# Designing a minibinder against prefoldin subunit 6

An exposed beta strand poses a double chemical problem: its backbone offers hydrogen bonds that demand precise alignment, while its nonpolar side chains need shelter from water. This site on probable prefoldin subunit 6, from Protostomia, adds charged helices alongside its strands.

Target sequence: MKQSNSDRRRGSLPPPSEKYHKALTQRQQLDGQLNENTAVKQELDLLKSGGEVYKLIGPVLVKQDLEEAKQNVTKRMDYIRSELKRTDDLLSGLDKKQDAHRESISKLQQQYQQAQVKASMKT

Starting 65-residue minibinder: GPPPEVIQPSPIGMDELHREAESRDPEVGRRARQRLLERAREAARRAGLDVAKIILTLVTLSELQ

Modelled complex:
């Protein structure tokens, strides 16, 4: 019946939802941070020698050395990229587990149907 | 004279912007950081700075290591 397939697609099987949702949220946060730091790096690379650079630290702006600022932003971007890689690997692994679980449930449903056929063969 | 080492932006609403900038909702955080950057640029202009580049980051490398 197509109705039962539709119900199964709408999540009749719970995913490992806490881990998956946490990883997805972390990925979104890291992606946003990478985009922000990429824009900052692009602006820093356009600065002429002697341009003024300030960093917001708490409620105040503190003057920064330009070359140190470039290095710090680049180092942060590299760290974020490595964390994104780890998060993507985690999500991929969780997807594989979910696919295997769905296959196991489908197999159990077939076994249940076979048991129902056996039961109907009795008088 | 030489550029100031420290500039203080308008304090109005800064506590709320800092809280929002650290929101786990990525869009709320991004918008708040953009508003902080706009505040920072205005403070720089009031301090007499030419178009200065202002780096806005709320996450330090020590927190990510």
């Amino acid at each position: 019946m197509k109705q039962s397939n539709s119900d199964r697609r709408r999540g009749s099987l719970p995913p490992p939802s806490e881990k998956y949702h946490k990883a997805l949220t972390q990925r979104q946060q890291l992606d946003g941070q990478l985009n922000e730091n990429t824009a900052v790096k692009q602006e820093l690379d356009l600065l002429k020698s002697g341009g003024e650079v300030y960093k917001l630290i708490g409620p105040v702006l503190v003057k920064q050395d330009l070359e140190e600022a470039k290095q710090n932003v680049t180092k942060r971007m590299d760290y974020i990229r490595s964390e994104l890689k780890r998060t993507d690997d985690l999500l991929s692994g969780l997807d594989k587990k979910q696919d295997a679980h769905r296959e196991s449930i489908s197999k159990l449903q077939q076994q249940y149907q076979q048991a129902q056929v056996k039961a109907s063969m009795k008088t | 004279g030489p550029p100031p080492e420290v500039i203080q932006p308008s304090p109005i609403g800064m506590d709320e912007l800092h809280r929002e900038a650290e929101s786990r909702d990525p869009e709320v955080g991004r918008r708040a950081r953009q508003r902080l950057l706009e505040r920072a640029r205005e403070a720089a202009r009031r301090a007499g700075l030419d178009v200065a580049k202002i780096i806005l980051t709320l996450v330090t490398l020590s927190e990510l290591q």

All structures and binding effects here were computed from predicted complexes, not measured.

In the starting model, the binder's two strands paired with the target around target L61 and Y54, with two binder helices nearby. Each round mutated the best design so far, called the reference, which changed only when a variant outranked it.

## 1. R33->H + A40->I

In silico, this variant's affinity declined relative to the starting reference. On the binder's second helix, R33 had formed a salt bridge with target E36, and A40 had touched target L61. Histidine is shorter and mostly neutral, so it probably could not maintain that bridge, but no reliable pose emerged to check.

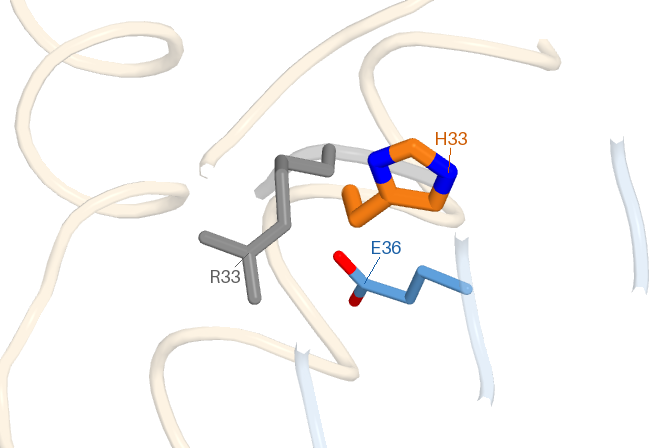
R33->H near target E36, with the old side chain gray, the new one orange and target residues blue. These views use one predicted model apiece and draw its polar contacts as dashes; the discussion ignores those that don't recur across predictions.

## 2. R33->H + L61->T

This pair was predicted to be very detrimental to binding. It removed the same arginine and shortened binder L61, a loop residue that had rested against target R76. The variant could not be placed with confidence, leaving each mutation's share unclear.

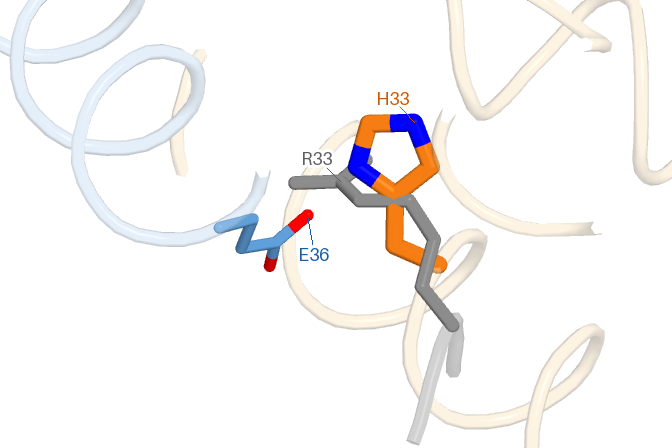
R33->H beside target E36.

## 3. P9->T + A40->L

These mutations were expected to weaken the complex. Binder P9, just after the first strand, and A40 had both touched target L61. Leucine may have crowded the space that alanine fitted, though the new pose was too uncertain to tell.

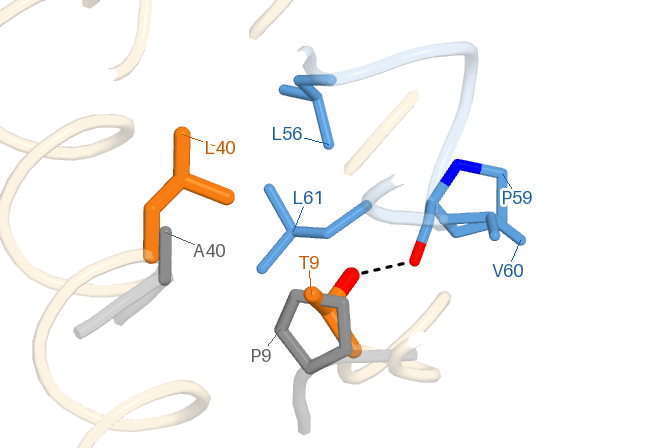
P9->T + A40->L with target L56, P59, V60 and L61.

## 4. L49->V + T57->N

Against the reference, this pair was predicted to make a better binder, and both mutations were carried forward. In the binder's second strand, N57 kept threonine's contact with target K55, reached target I57, and hydrogen-bonded to target R76 and the target L56 backbone. Binder loop residue V49 touched target E52 as well as Y54. Asparagine's amide plausibly suited this polar spot, but neither mutation was tested alone.

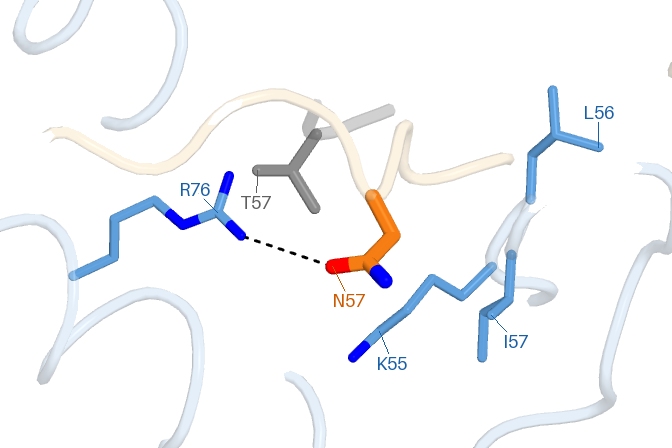
T57->N with target K55, L56, I57 and R76.

## 5. I7->L + V59->L

Predicted binding versus the new reference was far weaker. Binder I7 had paired backbones with target L61 and nestled against target Y54 and L61, whereas binder V59 had only grazed target R76. Beta-branched residues favor strands, so leucine may have loosened the first strand. No dependable pose was available to confirm this.

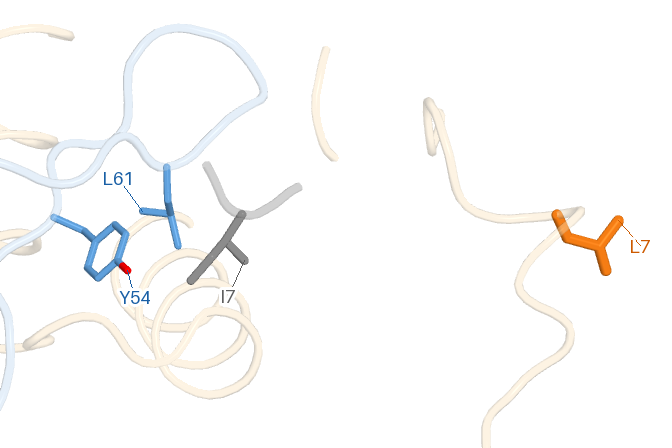
I7->L laid onto the earlier pose, near target Y54 and L61.

## 6. L36->Y + L61->R

Computed affinity fell sharply. Binder L36, on the second helix, had covered target L56, while binder L61 had by now settled among target L30, Q33, Y79, I80 and E83. Larger, more polar replacements could have disturbed either patch, but the resulting geometry was unresolved.

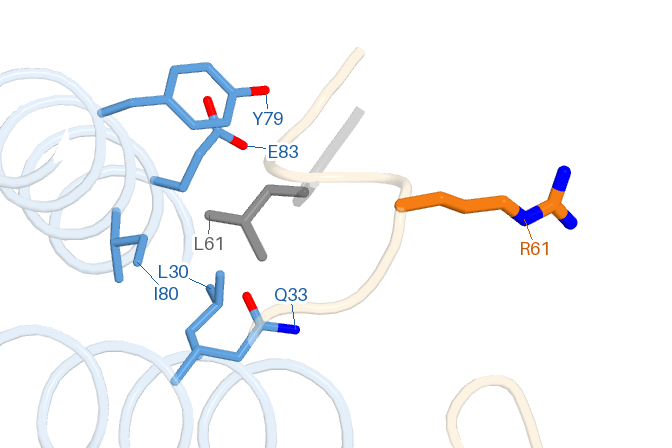
L61->R laid onto the earlier pose, among target L30, Q33, Y79, I80 and E83.

## 7. L61->K + L64->Y

This pair was predicted to be roughly neutral for binding, and was not kept. Binder K61 gave up leucine's contacts, while Y64 met target Y79 from a previously unengaged position in the binder's tail. The gain may have offset the loss, suggesting that leucine at binder position 61 was not indispensable.

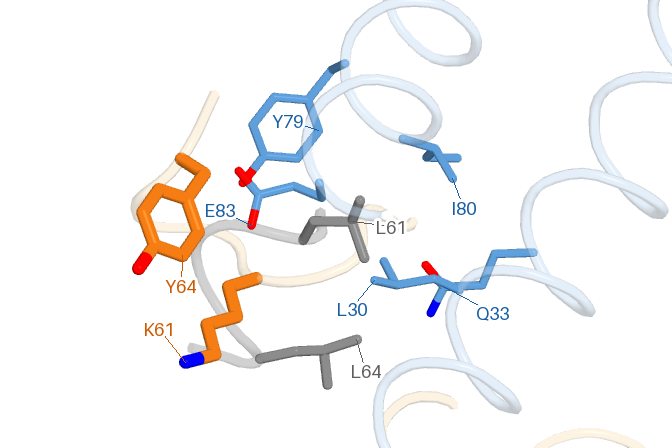
L61->K + L64->Y with target L30, Q33, Y79, I80 and E83.

## 8. M14->Y + A40->W

These mutations were expected to weaken the complex greatly. From the binder's two helices, M14 had touched target L56 and A40 target L61. The aromatic rings were perhaps too bulky to fit against the target's strands, although the model offered no trustworthy arrangement.

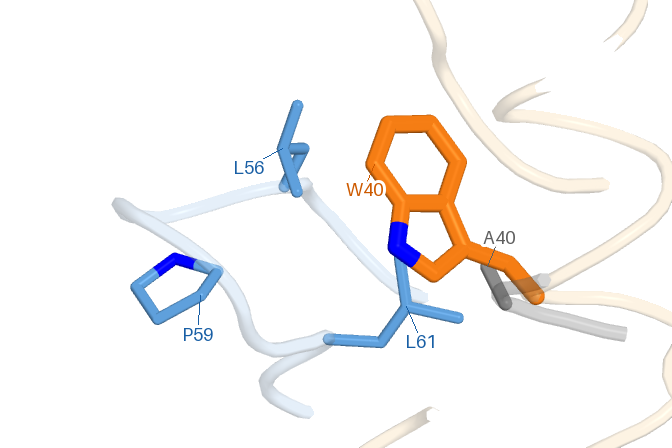
A40->W near target L56, P59 and L61.

## 9. Q8->I + I55->V

The prediction here was a poorer binder. In the binder's second strand, I55 had packed against target L44, V53 and K55. The shorter valine lost that packing and a backbone bond to target L56, keeping the one to target Y54. Binder I8 also made weaker contact with target V60 than glutamine had, so both strands may have suffered.

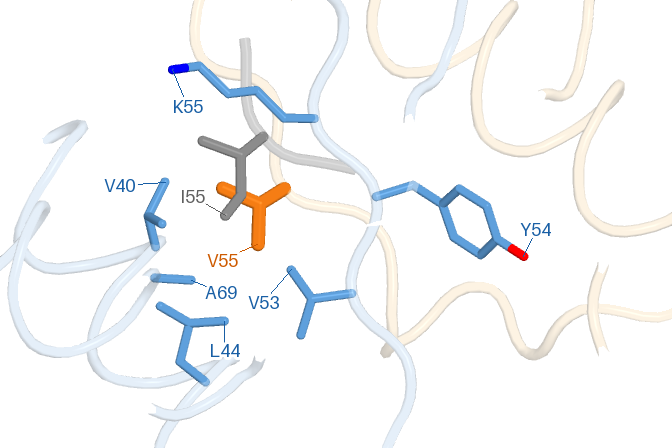
I55->V with target V40, L44, V53, Y54, K55 and A69.

## 10. R33->K + A40->M

Modelled binding was weaker than the reference's. Binder K33 kept a positive charge but lost the salt bridge to target E36. Binder M40 reached target L56 as well as L61, yet the pose shifted and binder L36 left target L56. Methionine may have pushed the helix aside, consistent with the other enlargements of A40.

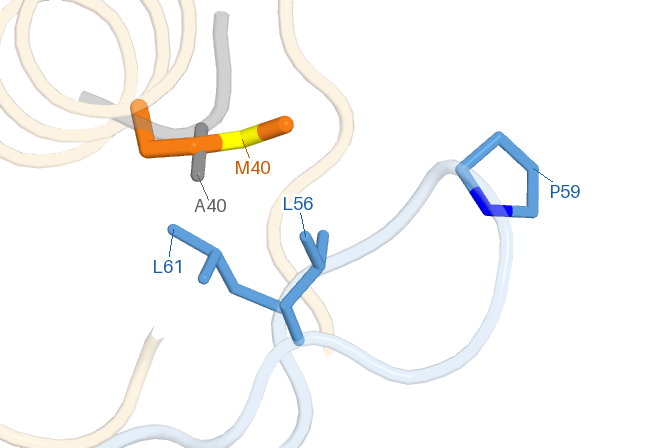
A40->M near target L56, P59 and L61.

## 11. Q8->V + Q65->Y

In silico, affinity declined. Binder position 8 traded target V60 for packing against target P59 and L61, with a backbone bond to P59. The binder's previously free last residue, now Y65, hydrogen-bonded through its backbone to target Y79. However, binder P3 and P4 lost their holds, which may have outweighed these gains.

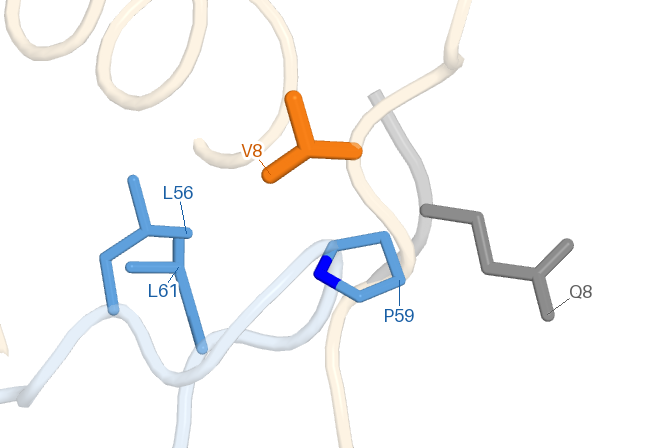
Q8->V near target L56, P59 and L61, with the old binder laid onto the new pose.

## 12. P9->L + T60->P

This pair was predicted to be highly beneficial and became the reference. Where binder P9 had only brushed the target, L9 packed against target P59 and L61 and made a backbone bond to P59. Leucine has the backbone NH that proline lacks, which may have extended the strand pairing. Threonine has one too, but in round 3 it offered less nonpolar surface and came with A40->L.

Binder P11 and M14 also gained contact with target P59. Binder P60 lost threonine's faint touch on target R76, so any contribution from it was probably indirect.

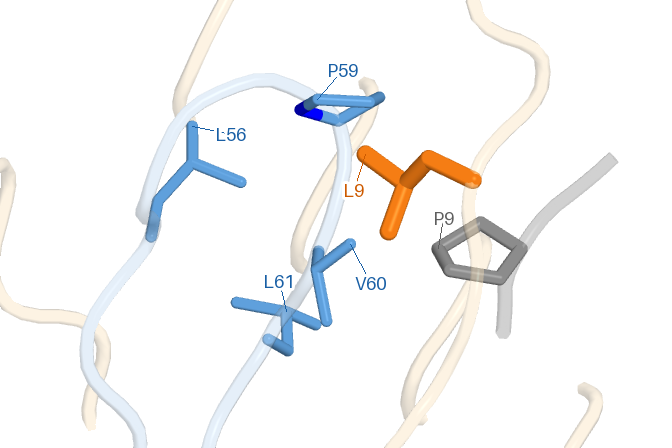
P9->L with target L56, P59, V60 and L61.

## 13. I55->V + L56->A

These mutations were expected to weaken the complex. Binder I55 had contacted target V53, A69 and V73, and binder L56 had lain against target L56. Both smaller replacements merely skimmed the surface, and binder K53 lost its backbone bonds to target E52 and Y54. Side-chain bulk apparently helped hold this strand in place.

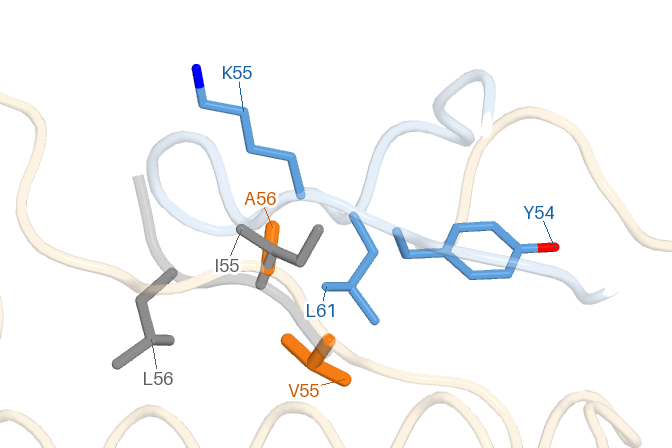
I55->V + L56->A near target Y54, K55 and L61, with the old binder laid onto the new pose.

## 14. I7->F + S23->Q

This variant was predicted to be a far poorer binder. Binder F7 retained isoleucine's contacts with target Y54 and L61, while binder loop residue Q23 lost serine's backbone bond to target Q29. Other contacts came and went, and these changes do not readily explain so large a drop.

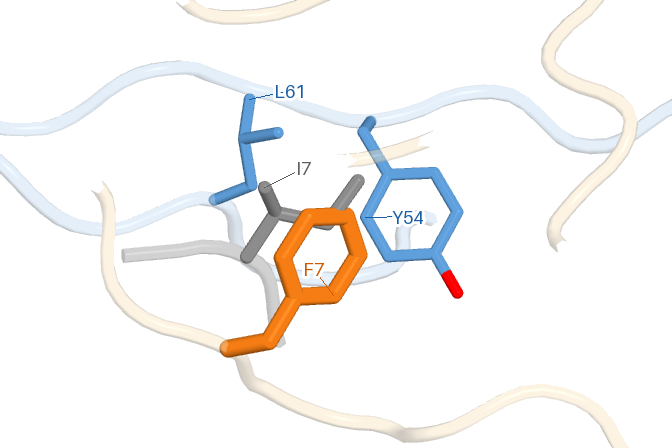
I7->F beside target Y54 and L61.

## 15. R24->D + I54->V

Computed binding came out weaker than the reference's. Binder loop residue R24 had sat near the like-charged target K22, but aspartate formed no salt bridge and only grazed target T25 and Q29. Binder V54 largely lost isoleucine's packing against target L61, perhaps costing more than any relief of repulsion returned.

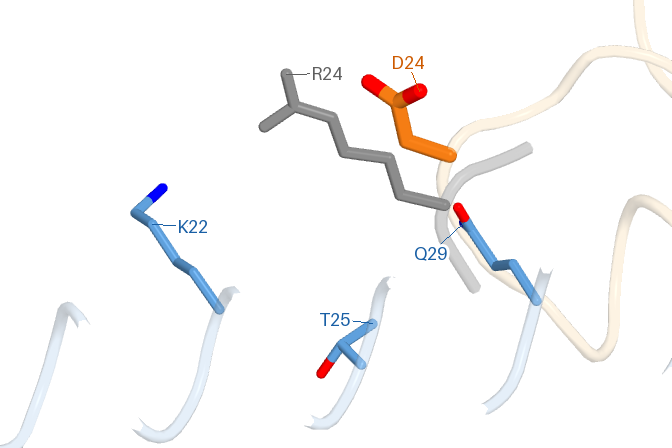
R24->D near target K22, T25 and Q29.

## 16. P4->L + Q8->M

Modelled affinity dropped steeply. Binder L4 preserved proline's backbone bond to target Y54, while binder M8 exchanged glutamine's hydrogen bond to the target P59 backbone for packing against target V60. Binder I55 also left target A69 and V73. Those losses may have contributed, but hardly account for the size of the decline.

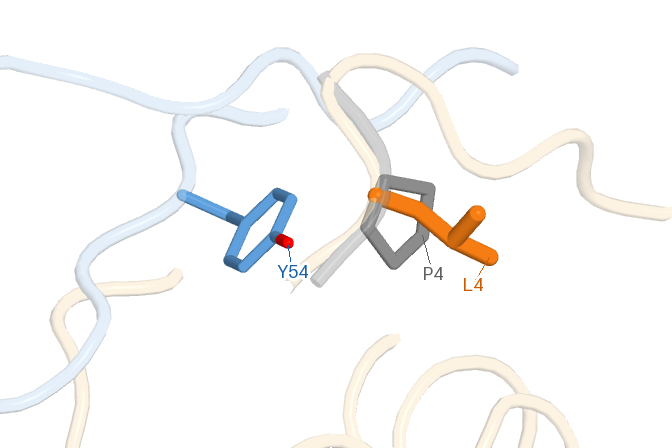
P4->L beside target Y54.

## 17. V49->L + L56->I

This pair was predicted to benefit binding and was kept. Binder position 49 returned to leucine, retaining target Y54 but losing target E52. Binder I56 touched target V40, Y54, L56 and L61 only lightly, where leucine had packed against target L56. Its neighbor I55, however, gained target E43, L44 and L47. Beta branching may have reseated the strand, although binder K53 lost its salt bridge to target E43, so the contacts give a mixed picture.

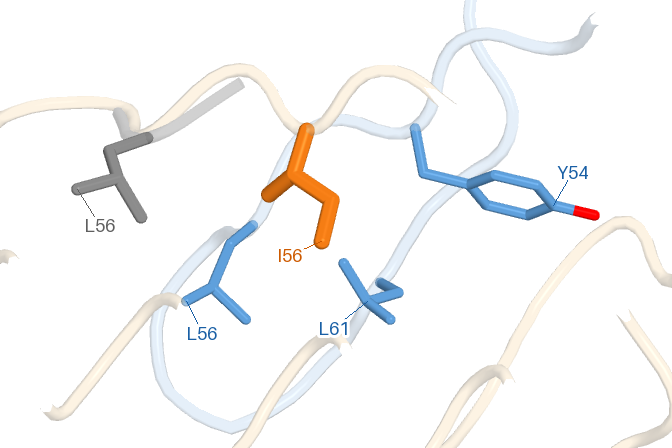
L56->I near target Y54, L56 and L61, with the old binder laid onto the new pose.

## What this target wants

The best design came from round 17 and carried P9->L + L56->I + T57->N + T60->P. Its predicted binding was far better than the start's, with a confidently modelled interface.

Final sequence: GPPPEVIQLSPIGMDELHREAESRDPEVGRRARQRLLERAREAARRAGLDVAKIIINLVPLSELQ

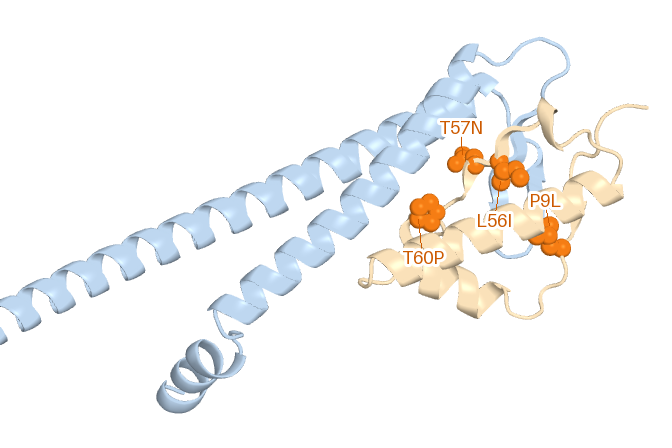
The final complex, with the target pale blue, the binder pale orange and side chains that differ from the start as orange spheres.

The predictions favor backbone pairing along both target strands, supported by aliphatic side chains. On one side, binder I7 and L9 covered target Y54, P59 and L61. On the other, binder I55 met target L44 and L47, while binder N57 supplied hydrogen bonds to target Q64, N72 and R76. On the binder's helices, the models favor arginine at 33 to reach target E36, a small alanine at 40, and nonpolar M14 and L36 over target L56.

They disfavor enlarging binder A40, shortening I55, or replacing R33, I7 or Q8. Because every mutation was tested with a partner, these preferences remain inferences, best supported where a pattern recurred across rounds.